The target was a thioredoxin family protein from Bacteroidota, with this sequence: MADMAQGNTQELQVLVFQRNDCSVCHAIEPKLKELFSRYALLQVKWIDVEEIPEMAGRYLVFTVPAVLLLYEGKEQFRLVRNFALSELEQKINKVLQYF

The starting design was a 73-residue minibinder: MLLSEEELERFLAEYAEDDEEREEARDALRLIQKFSDEFLEEVLAEARERGRDDPAYLALEFVREVRRARRAR

Nothing here was measured: every structure and every binding outcome came from a computer model.

The first mutant, R50F, ranked about the same as the starting design. R50, on the binder's third helix, rested against target L60, with its positive charge close to that of target R78. Phenylalanine kept the contact with target L60 and removed the pairing of like charges, and binder E46 also settled against that leucine. We might have expected a gain from this, but the repulsion had apparently cost little. The starting sequence remained the working design, the one on which the next mutant was built and against which it was judged.

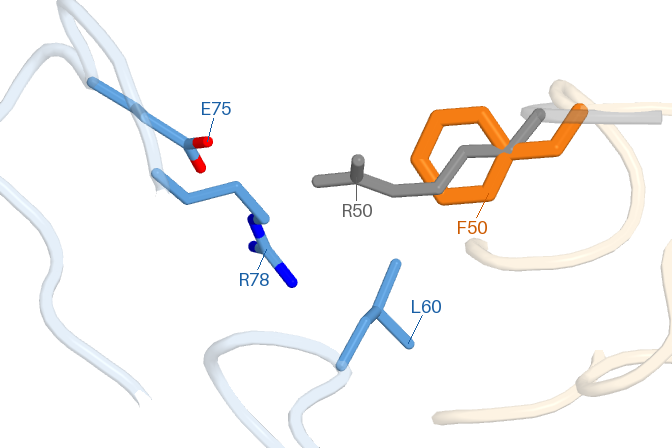
R50F is shown beside target L60, E75 and R78, with the old side chain in gray, the new one in orange and the target's residues in blue. Here and below, any dashes link polar atoms that lie close in one sampled model; the text goes by what most predictions agree on, which may be fewer bonds.

A28N was predicted to impair binding severely. In the working design, this small alanine on the second helix lay against the ring of target F62. With asparagine there, the model could not place the binder reliably, so there were no new contacts to inspect. Asparagine is both larger and more polar than alanine, and a likely reading is that its amide found neither room nor a hydrogen-bond partner beside the ring. The alanine stayed.

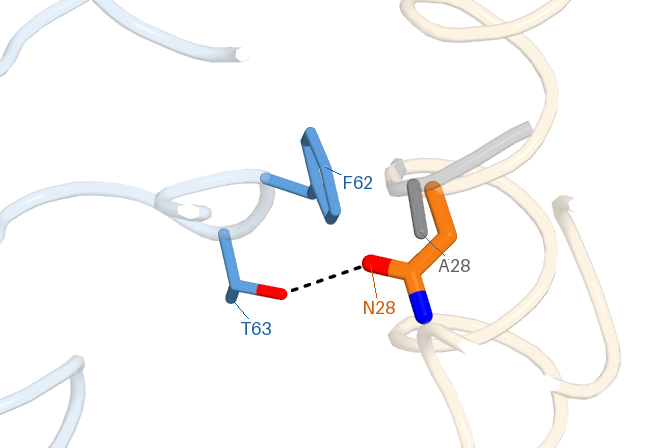
The A28N edit is shown with target F62 and T63.

The next mutant, L60E on the binder's fourth helix, ranked far worse. Binder L60 had also packed against target F62, so the same ring was being approached from two different helices. The glutamate version gave no trustworthy pose. A carboxylate is costly to take out of water, and it was probably a poor substitute for leucine against a hydrophobic surface. The edit was dropped.

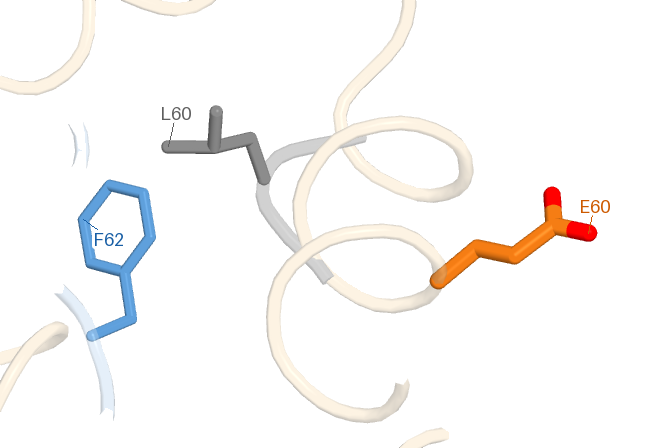
Binder L60E is shown near target F62, with the mutant laid onto the earlier design's pose.

E24R/R30K, a pair of edits on the second helix, ranked worse than the working design. Binder E24 had lain against target T63 and R81, while binder R30 had formed salt bridges with target D21 and E50, despite sitting near the positive target R19. The mutant's position on the target was too uncertain to read. An arginine at 24 may have been repelled by target R81, or a lysine at 30 may have bridged the acidic residues less well. Because the edits came together, neither could be singled out, and neither was kept.

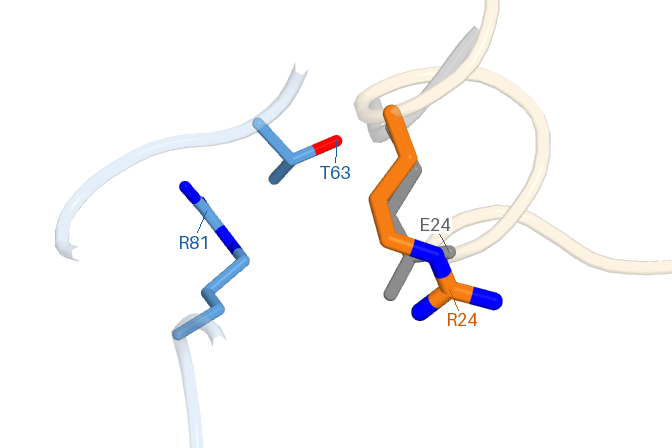
The E24R edit is shown with target T63 and R81.

E24M, by itself, was predicted to be harmless. Methionine lay against target T63 and R81 just as glutamate had, and binder E20 picked up a salt bridge with target R81. This suggested that position 24 did not strictly need a negative charge, at least when another acidic residue could reach the arginine. With no advantage to the change, the working design kept E24.

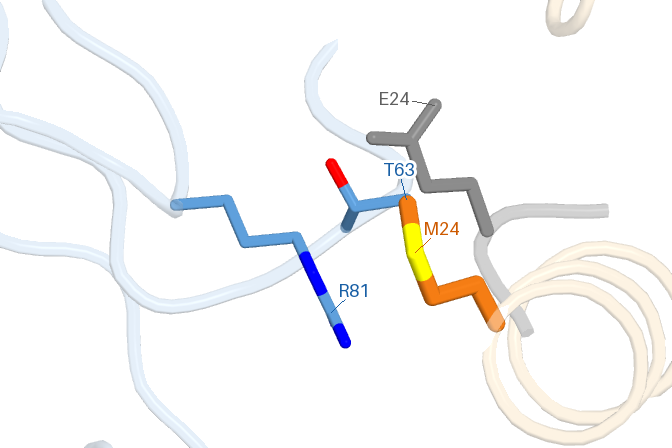
Target T63 and R81 are drawn next to the E24M edit.

With F35H, the binder was predicted to bind much more weakly. F35 sat in the loop between the second and third helices, where it covered target P53, G57 and F62. Think of the surface those residues make: a proline ring, a glycine with no side chain, and an aromatic ring. A broad, nonpolar phenylalanine is a natural match for it. Histidine is also flat, but smaller and more polar, which may explain why the model found no convincing bound arrangement. F35 was retained.

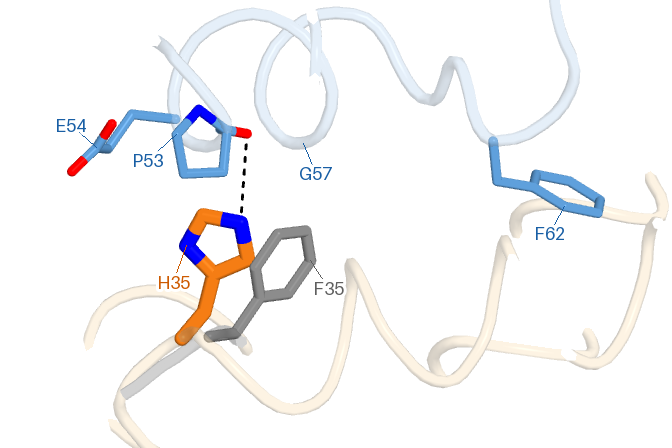
The F35H edit is shown among target P53, E54, G57 and F62.

A56M, on the binder's fourth helix, was predicted to be harmful. Alanine had touched target F62, and methionine still did. The losses appeared over on the second helix, where binder D27 gave up its salt bridge with target R81 and binder L31 came away from target P53. Perhaps the longer side chain nudged the binder out of its best seating. The edit was set aside.

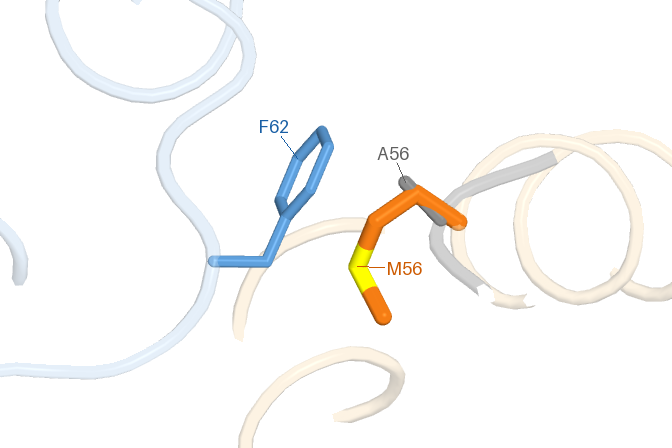
Binder A56M is shown beside target F62.

A56V, at the same position, left the ranking essentially unchanged. Valine also met target F62, and the contacts lost with methionine were lost again, so those losses alone could not explain the previous result. This time binder E24 gained a salt bridge with target R81, which may have compensated, or the compact valine may simply have been easier to accommodate. The working design held on to its alanine.

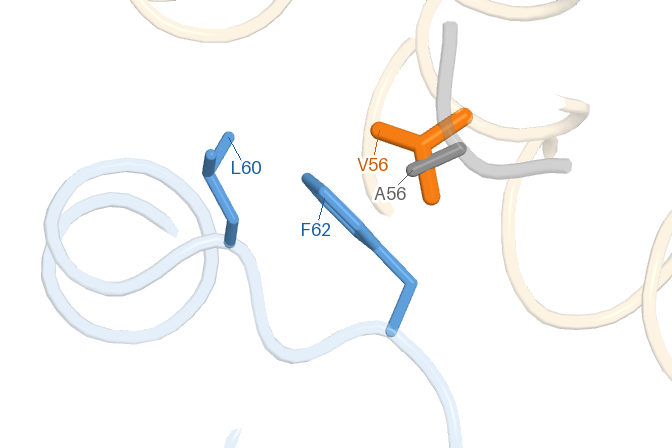
Binder A56V is shown with target L60 and F62.

The binder edit L60W ranked far below the working design. Where leucine had fitted against target F62, tryptophan left the model without a dependable pose. Recall that glutamate had also done badly here. Since tryptophan is largely nonpolar, hydrophobic character alone did not seem to be enough, and the position probably called for something of leucine's size and shape as well. Leucine stayed in place.

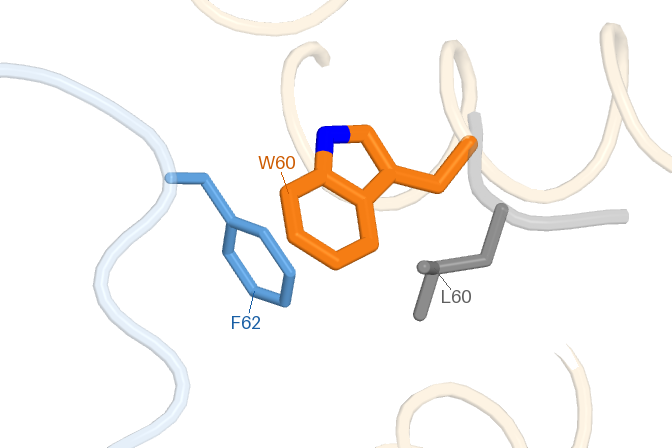
Target F62 is drawn beside the binder's L60W edit.

E46A/L60E was predicted to impair binding. Here there was a pose to examine, and in it the binder's new E60 made no lasting contact with the target, while binder A56 moved from target F62 to target L60. So F62 had lost its partners on the fourth helix. On the third helix, E46 had only grazed target R58 and L60, whereas alanine packed against that leucine. Salt bridges also appeared from binder E24 to target R81 and from binder R50 to target E75, and binder R30 was no longer close to target R19.

The setback was smaller than with L60E alone, hinting that E46A had softened it. Still, the new contacts apparently did not make up for the lost packing around F62, and both edits were discarded.

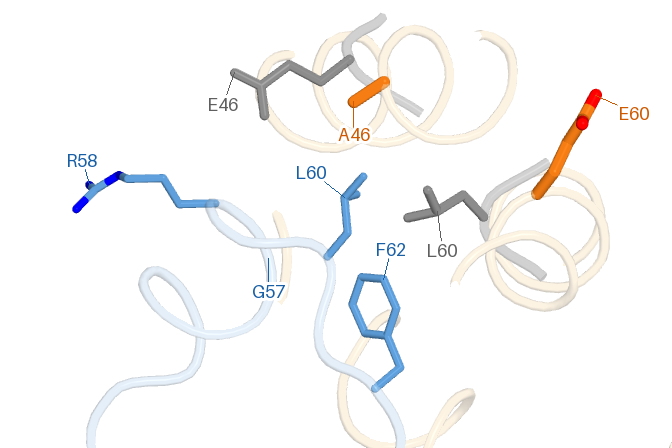
Binder edits E46A/L60E are shown with target G57, R58, L60 and F62.

E46L was predicted to improve binding. In place of a glutamate that scarcely reached target R58 and L60, leucine packed against both. Remember that arginine has a stretch of hydrocarbon beneath its charged tip, so next to a leucine it can form part of a nonpolar patch. Covering that patch was the likely source of the gain. Elsewhere, target R81 exchanged salt-bridge partners, from binder D27 to binder E24. This mutant became the working design.

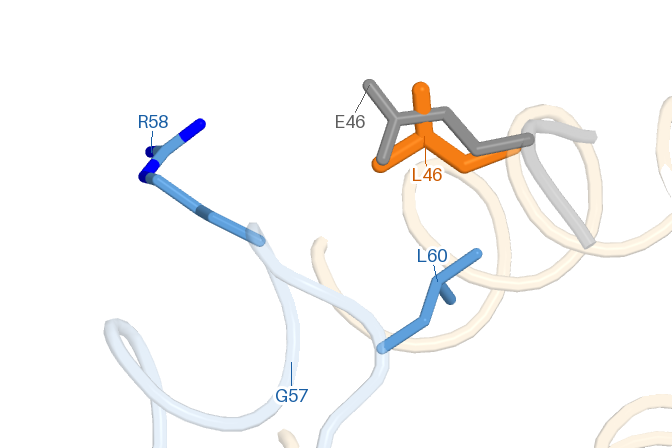
The E46L edit is shown with target G57, R58 and L60.

On that new background, A28V/L46F ranked far worse. Binder A28 had by then been only brushing target F62, and binder L46 had been lying against target R58 and L60. Both edits added bulk, and the model could no longer settle on how the proteins met. Valine may have crowded F62, which would fit the earlier asparagine result, or phenylalanine may have been too large at 46. The pair could not distinguish these possibilities. The working design kept A28 and L46.

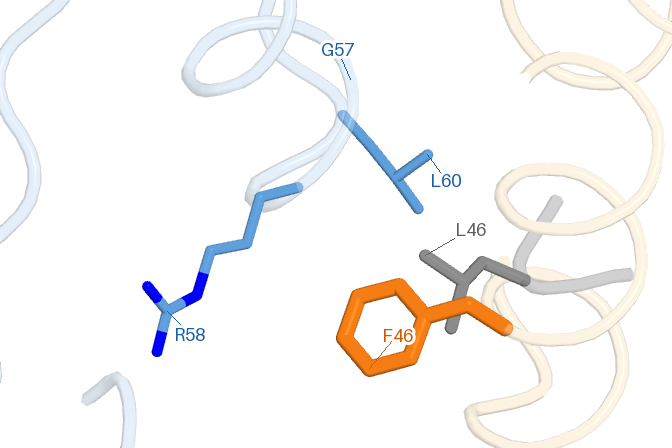
Target G57, R58 and L60 are drawn around the L46F edit.

The K34L mutant was predicted to bind more tightly. Lysine, at the end of the second helix, had made a salt bridge with target E50. Leucine gave that up and instead packed against target E50 and P53, while binder D27 regained its salt bridge with target R81. Why might giving up a charge pair pay? Salt bridges open to water often contribute little, and leucine plausibly extended the nonpolar contact that binder L31 and F35 already made around target P53. K34L joined E46L in the working design.

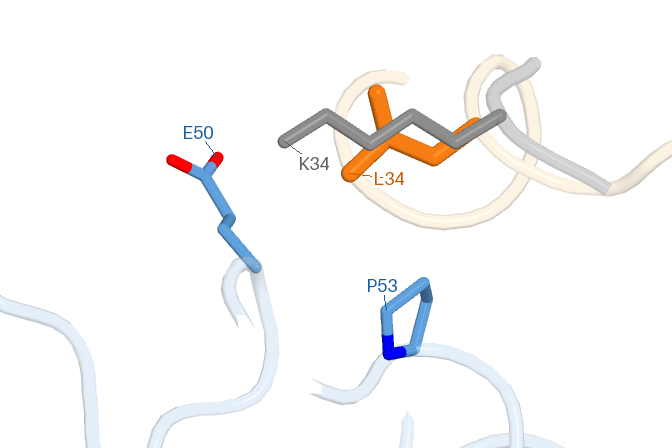
The K34L edit is shown with target E50 and P53.

E6R/D27E was predicted to be helpful. Position 6, on the first helix, had no persistent contact with the target as either glutamate or arginine. At position 27, aspartate had formed salt bridges with target R19 and R81. Glutamate, longer by one methylene group, kept both, packed against target R19 and T63, and made a hydrogen bond to the backbone of target V64. Meanwhile, binder R50 gained a hydrogen bond to the backbone of target L60, and binder E24 lost touch with target T63.

The contacts pointed to the extra reach of E27 as the likelier explanation, but neither edit was tried alone, so a contribution from R6 could not be excluded. Both were carried forward.

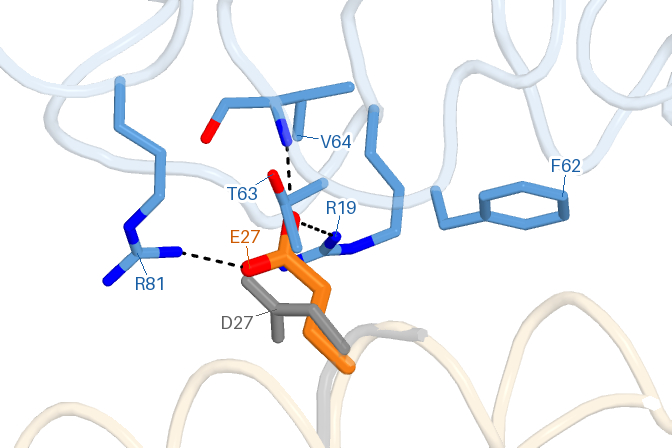
The D27E edit is shown with target R19, F62, T63, V64 and R81.

M1Q made no appreciable difference to the ranking. Neither methionine nor glutamine at the binder's amino terminus engaged the target in any sustained way, so there was little reason to expect an effect. The working design kept M1.

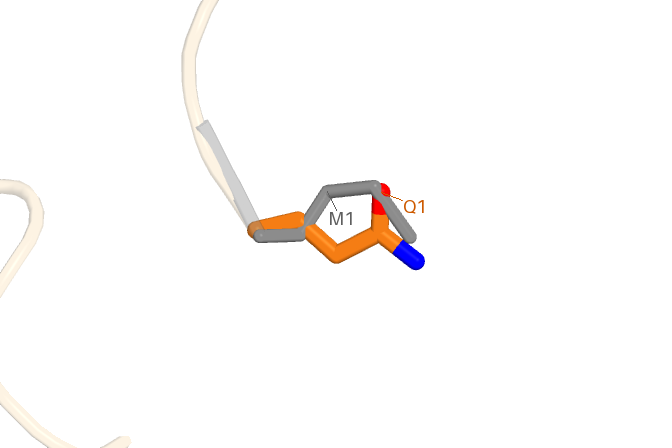
The M1Q edit is shown, with no target residue near enough to draw.

E17R ranked about level with the working design. It reversed a charge in the loop between the first and second helices, but neither side chain held a contact with the target. Even a drastic chemical change seemed to matter little at that spot, and it was not adopted.

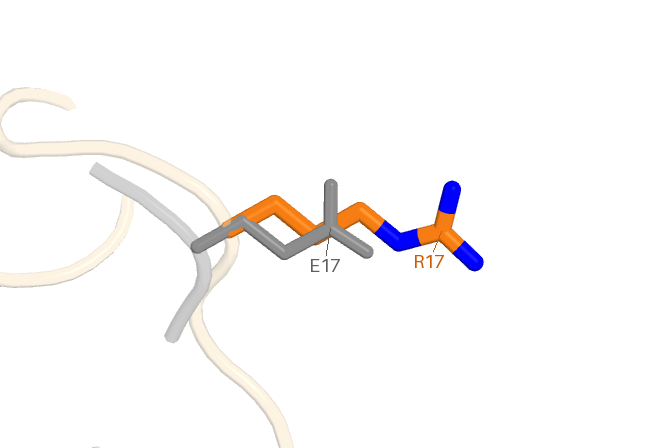
The E17R edit appears without target residues, as none lay close by.

D18S was predicted to be harmless, though it brought no benefit. In the same loop, serine removed a negative charge and, like the aspartate before it, found no regular partner on the target. The working design was left as it was.

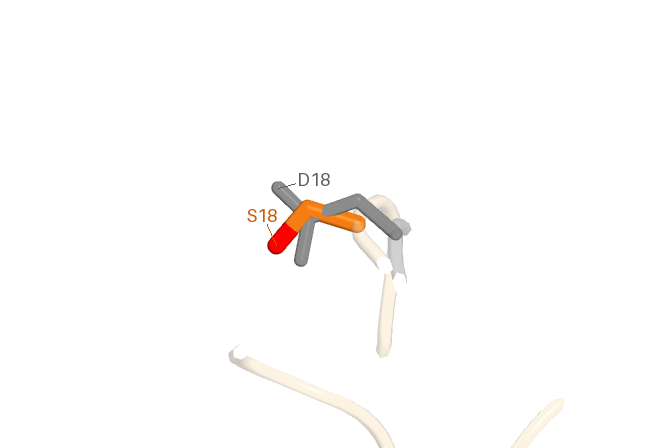
The D18S edit is shown on its own, since every target residue was too distant to draw.

The best design overall was therefore E6R/D27E/K34L/E46L, which ranked far better than the starting design and had a confidently predicted interface. Its sequence was: MLLSERELERFLAEYAEDDEEREEAREALRLIQLFSDEFLEEVLALARERGRDDPAYLALEFVREVRRARRAR

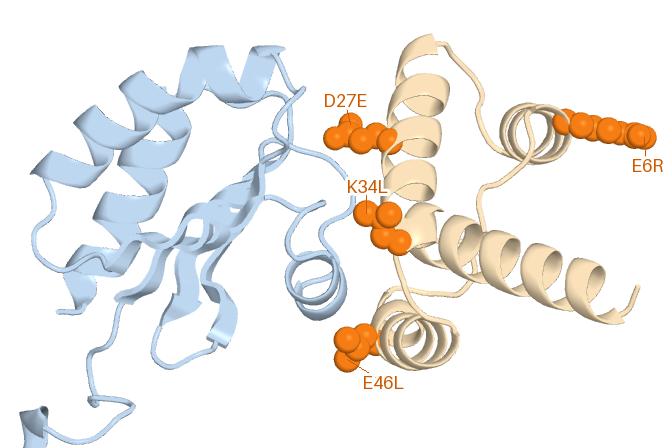
The whole final complex is shown with the target in pale blue, the binder in pale orange and the side chains that differ from the start as orange spheres.

So what did this target want from a binder? The predictions favored, above all, well-fitted nonpolar side chains around target F62 and the neighboring surface at P53 and G57. Binder L31, I32, F35, V43, A56 and L60 all met target F62 in the final model, and binder F39 lay over target E54 and G57. Among the binder positions tested, the preferences were phenylalanine at 35, leucine at 60, alanine or valine at 56, and alanine at nearby 28. Leucines at 34 and 46 were favored over the original charged residues, extending the packing toward target E50 and P53 on one side and R58 and L60 on the other.

In the polar part of the site, the top-ranked design used glutamate at 27 to reach target R19, R81 and the V64 backbone, and arginine at 30 to pair with target D21 and E50. Binder position 24 accepted glutamate or methionine, position 50 accepted arginine or phenylalanine, and single edits away from the interface changed little. What the predictions disfavored was charge, polarity or excess bulk in the binder residues surrounding target F62.